The antibody Fv studied here covers one side of a bacterial OmpA-like domain, where the start of a helix and its neighboring loops present a mixture of polar, charged and small nonpolar residues. All structures and binding outcomes below come from computational prediction, and none has been tested experimentally.

Target sequence: MYVNFDTDQTTIRPESEPTVAEVVTLLRQHPQLRLGVEGHTDNTGSPAHNRQLSQGRAQAVVAKLTQAGIATERLRAAGFGSDKPLVANDTEPHKAQNRRVELVKL

Starting Fv: VH: QVQLQQSGTELMRPGASVKISCKAFGYTFTSFGINWMKQRPGQGLDWIGYISPRLLMATNNRKFKGKATLTVDRSSSTAYMELSSLTSEDSAVYYCARPRNKKSGLAYWGQGTLVTVSA VL: DIVLTQSPTYLAVSLGQRATISCRASESIPASLAEWFHWYQQKPGQPPKLLIYRVSNLASGIPARFSGSGSRTDFTLTINPVETDDVATYYCQQEGTDSSTFGSGTKLEIK

Numbering runs sequentially along each chain. Initially, heavy-chain CDR-H2 lies against A48, H49 and Q52 of the target helix, while the light chain meets target P47 and R51. Each variant is compared with the template, the best design up to that point.

Heavy-chain K102->R, in CDR-H3, leaves predicted affinity about the same. Arginine keeps the salt bridge that lysine makes with target D8, suggesting that either positive side chain serves. Heavy-chain Y50 gains a hydrogen bond to target H49, without evident benefit. The template is unchanged.

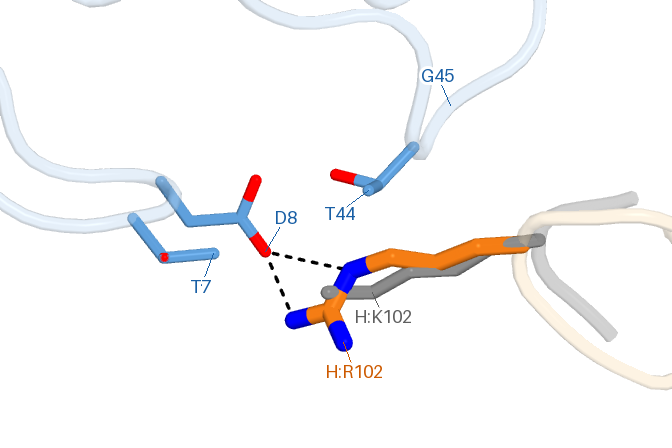
Heavy-chain K102->R near target D8 and T44, with the old side chain gray, the new one orange and target residues blue. Here and below, any dashes link polar atoms that lie close in one sampled model; only those that persist from model to model count as bonds in the text.

Light-chain E95->G/G96->R, in CDR-L3, is predicted to destabilize the complex severely. In the template, E95 rests against target P47 and the G96 backbone hydrogen-bonds to target R51. The variant cannot be placed reliably on the target, so its contacts are unknown. Replacing glycine with arginine could distort the loop or repel R51, but the two swaps cannot be separated. Both are dropped.

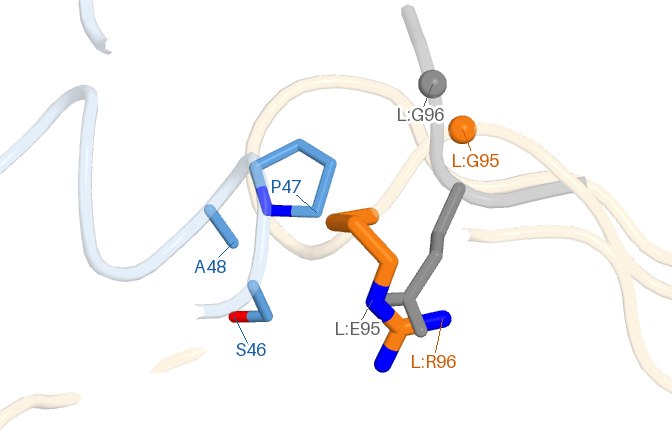
Light-chain E95->G/G96->R, overlaid on the template's pose, near target S46, P47 and A48.

With light-chain T97->E, also in CDR-L3, predicted affinity increases. Threonine offers a backbone hydrogen bond to target R51, whereas the longer glutamate lies against both P47 and R51. Its negative charge plausibly complements the arginine, enough to outweigh the nearness of the acidic target D83. This variant becomes the template.

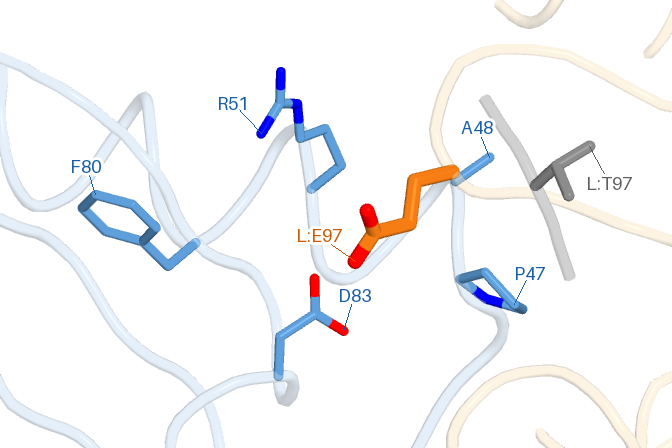
Light-chain T97->E near target P47, R51 and D83, with the old binder overlaid on the new pose.

Heavy-chain L106->P with light-chain S32->H is predicted to bind more tightly. In CDR-L1, histidine retains serine's hydrogen bond to target D83 and adds packing against S82 and D83. Light-chain E97 no longer sits close to D83, and in this model it forms a salt bridge with target R51. Heavy-chain position 106, in CDR-H3, has no persistent target contact with either residue. Histidine is the more visible explanation, although proline could help by shaping its loop. Both swaps are carried forward.

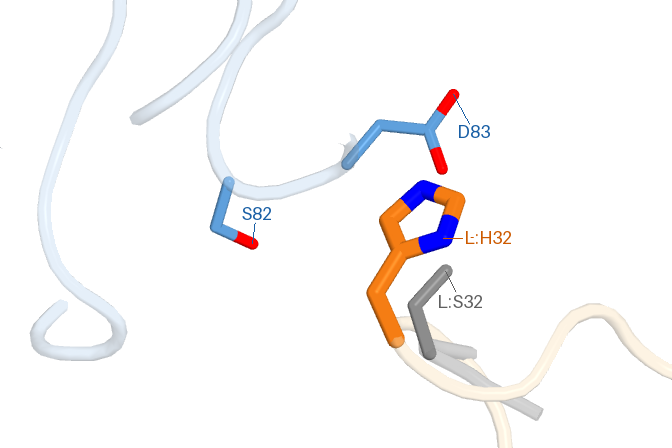
Light-chain S32->H beside target S82 and D83.

For heavy-chain A58->T with light-chain E97->F, predicted affinity decreases sharply. Heavy-chain position 58, in CDR-H2, only grazes target Q52 before and after. Phenylalanine packs against target P47, R51 and D83 but cannot form the salt bridge to R51, and light-chain H32 loses contact with target S82. The missing charge is a plausible cause, though it is not isolated. Neither swap is kept.

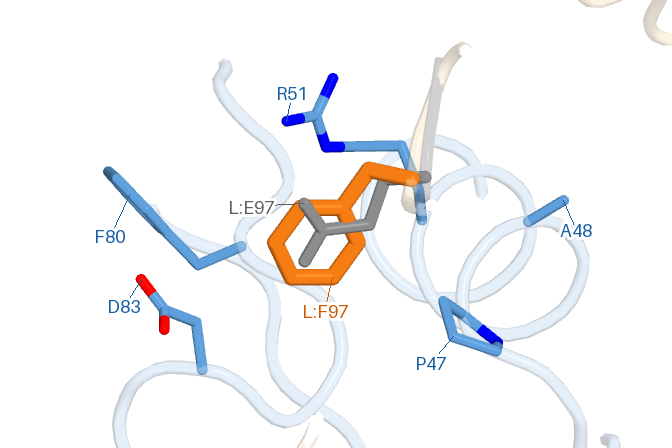
Light-chain E97->F among target P47, R51, F80 and D83.

Heavy-chain R54->T/T59->L with light-chain L33->M is predicted to bind much more weakly. In CDR-H2, leucine replaces the T59 hydrogen bond to target Q52 with packing on A48 and Q52, and T54 gives up the marginal contact of R54 with target D8 and Q9. Light-chain M33, in CDR-L1, meets target P47 as leucine does. Heavy-chain M57 and light-chain H32 and E95 each lose some packing, suggesting a disturbance across the interface. The template stands.

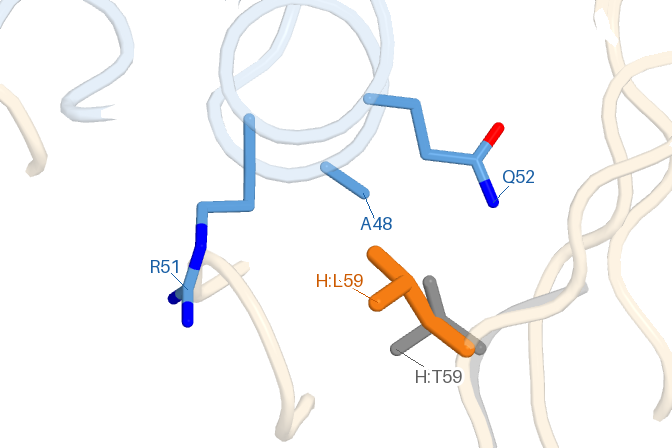
Heavy-chain T59->L near target A48, R51 and Q52.

Heavy-chain S52->Y/M57->Y, both in CDR-H2, is predicted to be very harmful. Where serine only skims target Q52, Y52 packs against target H49 and makes a backbone hydrogen bond with Q52. Y57 preserves methionine's contacts with Q52 but not its packing on target Q55. The contacts hardly explain so large a decline, though two added rings may crowd the loop. The pair is discarded.

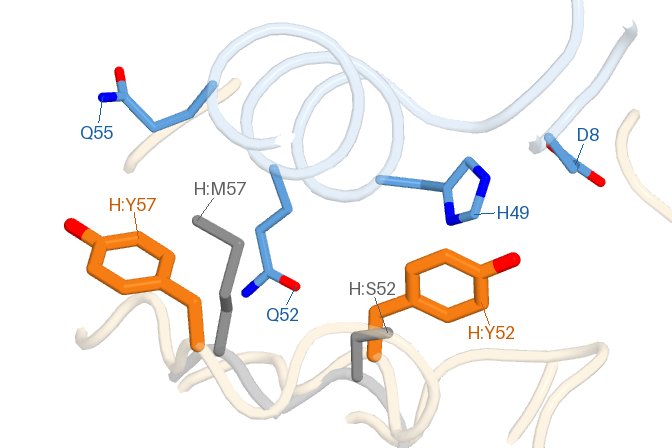
Heavy-chain S52->Y/M57->Y near target H49, Q52 and Q55.

Heavy-chain Y50->W/L55->W, in the same loop, greatly decreases predicted affinity. W50 covers target A48, H49 and Q52 as tyrosine does, but lacks the backbone hydrogen bond with Q52. W55 extends leucine's packing on target Q52 and L53 to T10 and H49. Heavy-chain K102 gains a backbone hydrogen bond with target S46, while light-chain E95 leaves P47 and E97 approaches the like-charged D83. The extra bulk may shift the Fv on the helix, and neither swap is retained.

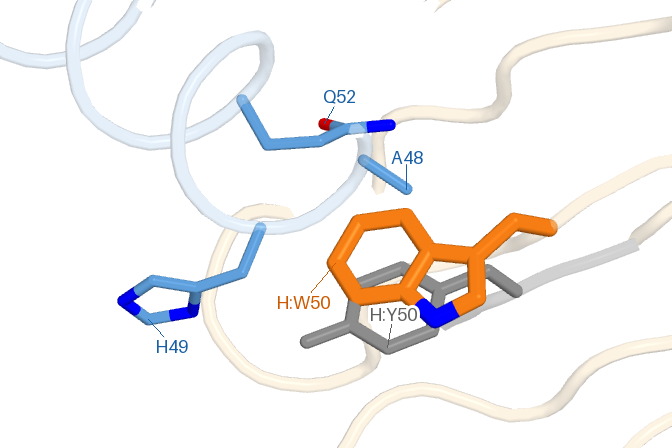
Heavy-chain Y50->W against target A48, H49 and Q52.

Heavy-chain A58->G with light-chain H32->N/W36->E is predicted to destabilize the complex strongly, and no dependable pose emerges. In the template, A58 is peripheral, H32 engages target S82 and D83, and the framework residue W36 covers target G45, S46 and P47. Glutamate seems a poor substitute for a flat ring on this uncharged patch, but any of the swaps could contribute. The template remains.

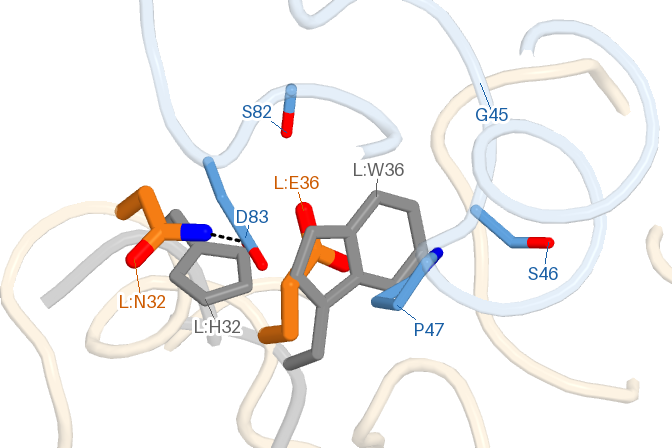
Light-chain H32->N/W36->E near target G45, S46, P47, S82 and D83.

Heavy-chain Y50->D/T59->Y with light-chain E97->I is predicted to bind far more weakly. D50 trades tyrosine's packing on the helix for a salt bridge with target R51 and a hydrogen bond to Q52. Y59 lies against R51 instead of bonding to Q52. I97 packs on target P47, R51, G81 and D83 and keeps a backbone hydrogen bond with R51, but both light-chain salt bridges to that arginine, from positions 97 and 98, disappear. Heavy-chain M57 slides from target Q52 toward G56 and Q59. The new contacts apparently do not compensate, and the variant is set aside.

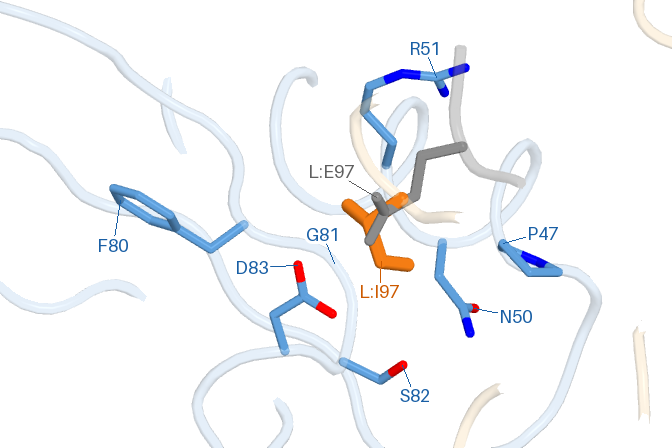
Light-chain E97->I among target P47, R51, G81 and D83.

With heavy-chain Y50->V/M57->F and light-chain W36->N, predicted affinity decreases steeply. The binding pose is too uncertain to interpret. The swaps remove the rings that cover target G45 through H49 and alter the residue lying on target Q52 and Q55, so lost packing is a reasonable inference. None is adopted.

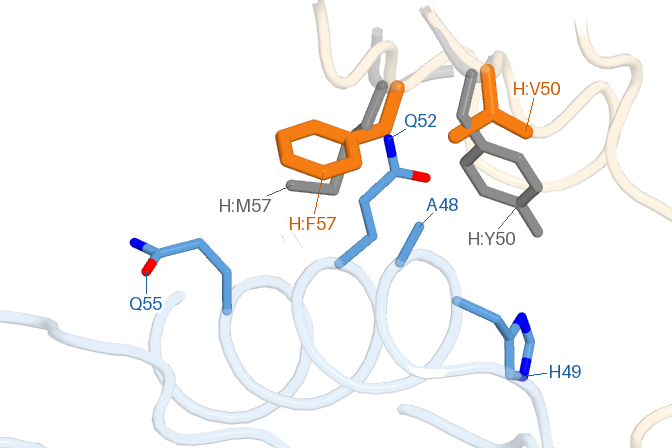
Heavy-chain Y50->V/M57->F, overlaid on the template's pose, near target A48, H49, Q52 and Q55.

Light-chain E95->P/E97->Q is predicted to be harmful. Proline still contacts target P47. Glutamine keeps the packing on P47 and R51 and hydrogen-bonds to target D83 and the backbone of F80 and S82, but forfeits the R51 salt bridge. Heavy-chain R54 gains a salt bridge with target D8. The result again suggests that light-chain position 97 benefits from negative charge, although proline may also strain the loop. The template is retained.

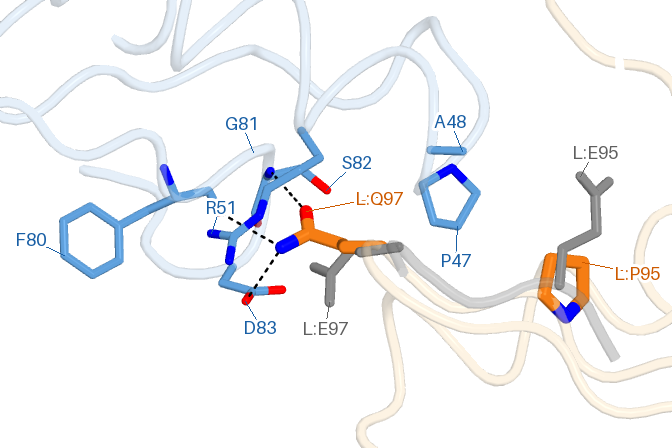
Light-chain E95->P/E97->Q near target P47, R51, F80, S82 and D83.

Heavy-chain R54->Q/K102->R with light-chain I29->L is predicted to stabilize the complex. Q54 hydrogen-bonds to the backbone of target D8, which R54 only brushes in the template. R102 keeps the D8 salt bridge and now also packs against and hydrogen-bonds to target T44. Light-chain position 29, in CDR-L1, stays without lasting target contact, while E95 leaves P47 and E97 is again near D83. Because K102->R alone is neutral in the starting design, the gain may depend on the other swaps or on their combination. All three enter the template.

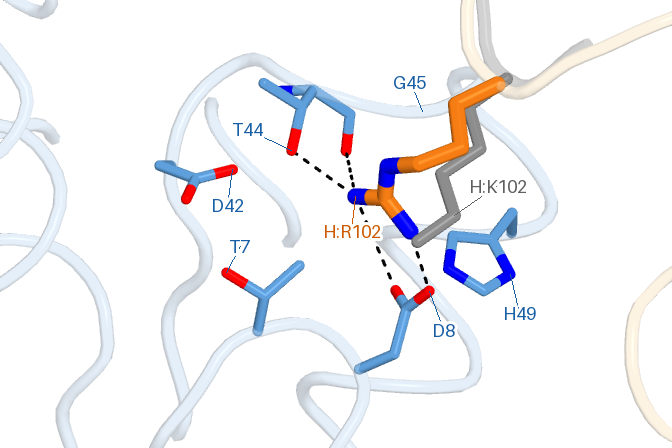
Heavy-chain K102->R near target D8, D42 and T44.

Heavy-chain T59->M decreases predicted affinity. Methionine packs against target A48 and Q52 but cannot reproduce threonine's hydrogen bond to Q52, and heavy-chain Y50 loses its backbone hydrogen bond with the same residue. This single swap suggests that a small hydroxyl side chain suits the position better than nonpolar bulk, consistent with the leucine and tyrosine variants. T59 stays.

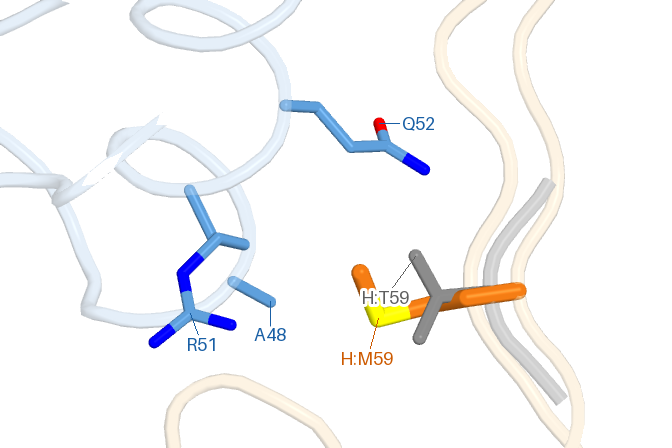
Heavy-chain T59->M near target A48, R51 and Q52.

Heavy-chain Y50->R/R102->K is predicted to be harmless, with no clear gain. R50 preserves packing on target A48 and H49 and the backbone hydrogen bond with Q52, and replaces packing on Q52 with a further hydrogen bond. K102 keeps the salt bridge to target D8 but loses T44, and light-chain H32 loses its packing on target S82 and D83. Each swap may be tolerated, or their effects may offset. The template is unchanged.

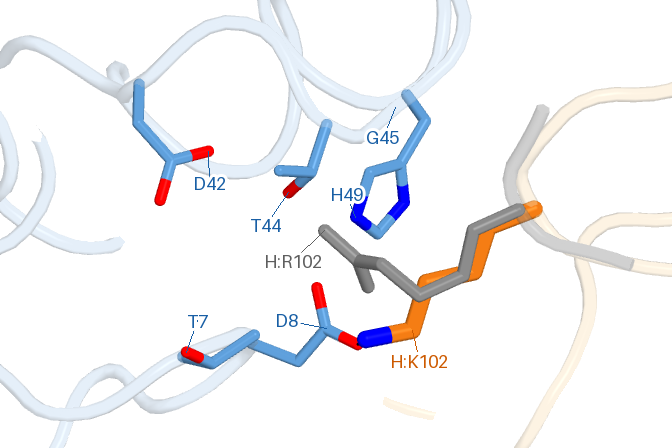
Heavy-chain R102->K near target D8, D42 and T44.

The best design carries heavy-chain R54->Q/K102->R/L106->P and light-chain I29->L/S32->H/T97->E. It has a confidently modelled interface and is predicted to bind much more tightly than the starting Fv.

Final Fv: VH: QVQLQQSGTELMRPGASVKISCKAFGYTFTSFGINWMKQRPGQGLDWIGYISPQLLMATNNRKFKGKATLTVDRSSSTAYMELSSLTSEDSAVYYCARPRNRKSGPAYWGQGTLVTVSA VL: DIVLTQSPTYLAVSLGQRATISCRASESLPAHLAEWFHWYQQKPGQPPKLLIYRVSNLASGIPARFSGSGSRTDFTLTINPVETDDVATYYCQQEGEDSSTFGSGTKLEIK

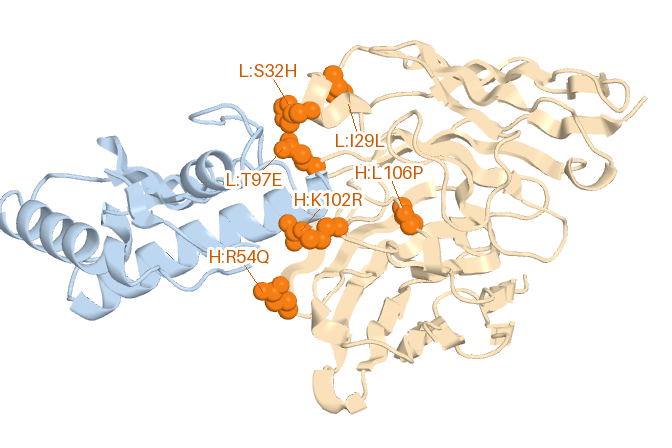
The whole final complex, with the target pale blue, the binder pale orange and side chains that differ from the start as orange spheres.

Against this target, the predictions favor acidic residues at light-chain 97 and 98 facing target R51, and a basic residue at heavy-chain 102 facing target D8. Around target Q52, they favor hydrogen bonds from heavy-chain T59 and the backbone at positions 50 and 57, with tyrosine, or possibly arginine, at 50 covering target A48 and H49. Light-chain W36 and L33 supply nonpolar cover for target P47. Light-chain H32 against target D83 and heavy-chain Q54 against the D8 backbone belong to favored combinations, though neither is tested alone.

The predictions disfavor nonpolar bulk at heavy-chain 59. With less certainty, since the swaps come in groups, they also disfavor larger aromatics in CDR-H2, neutral residues at light-chain 97, and replacement of light-chain W36 or the E95–G96 pair. Added packing generally fails to pay in these models when it displaces the polar contacts to target R51 and Q52.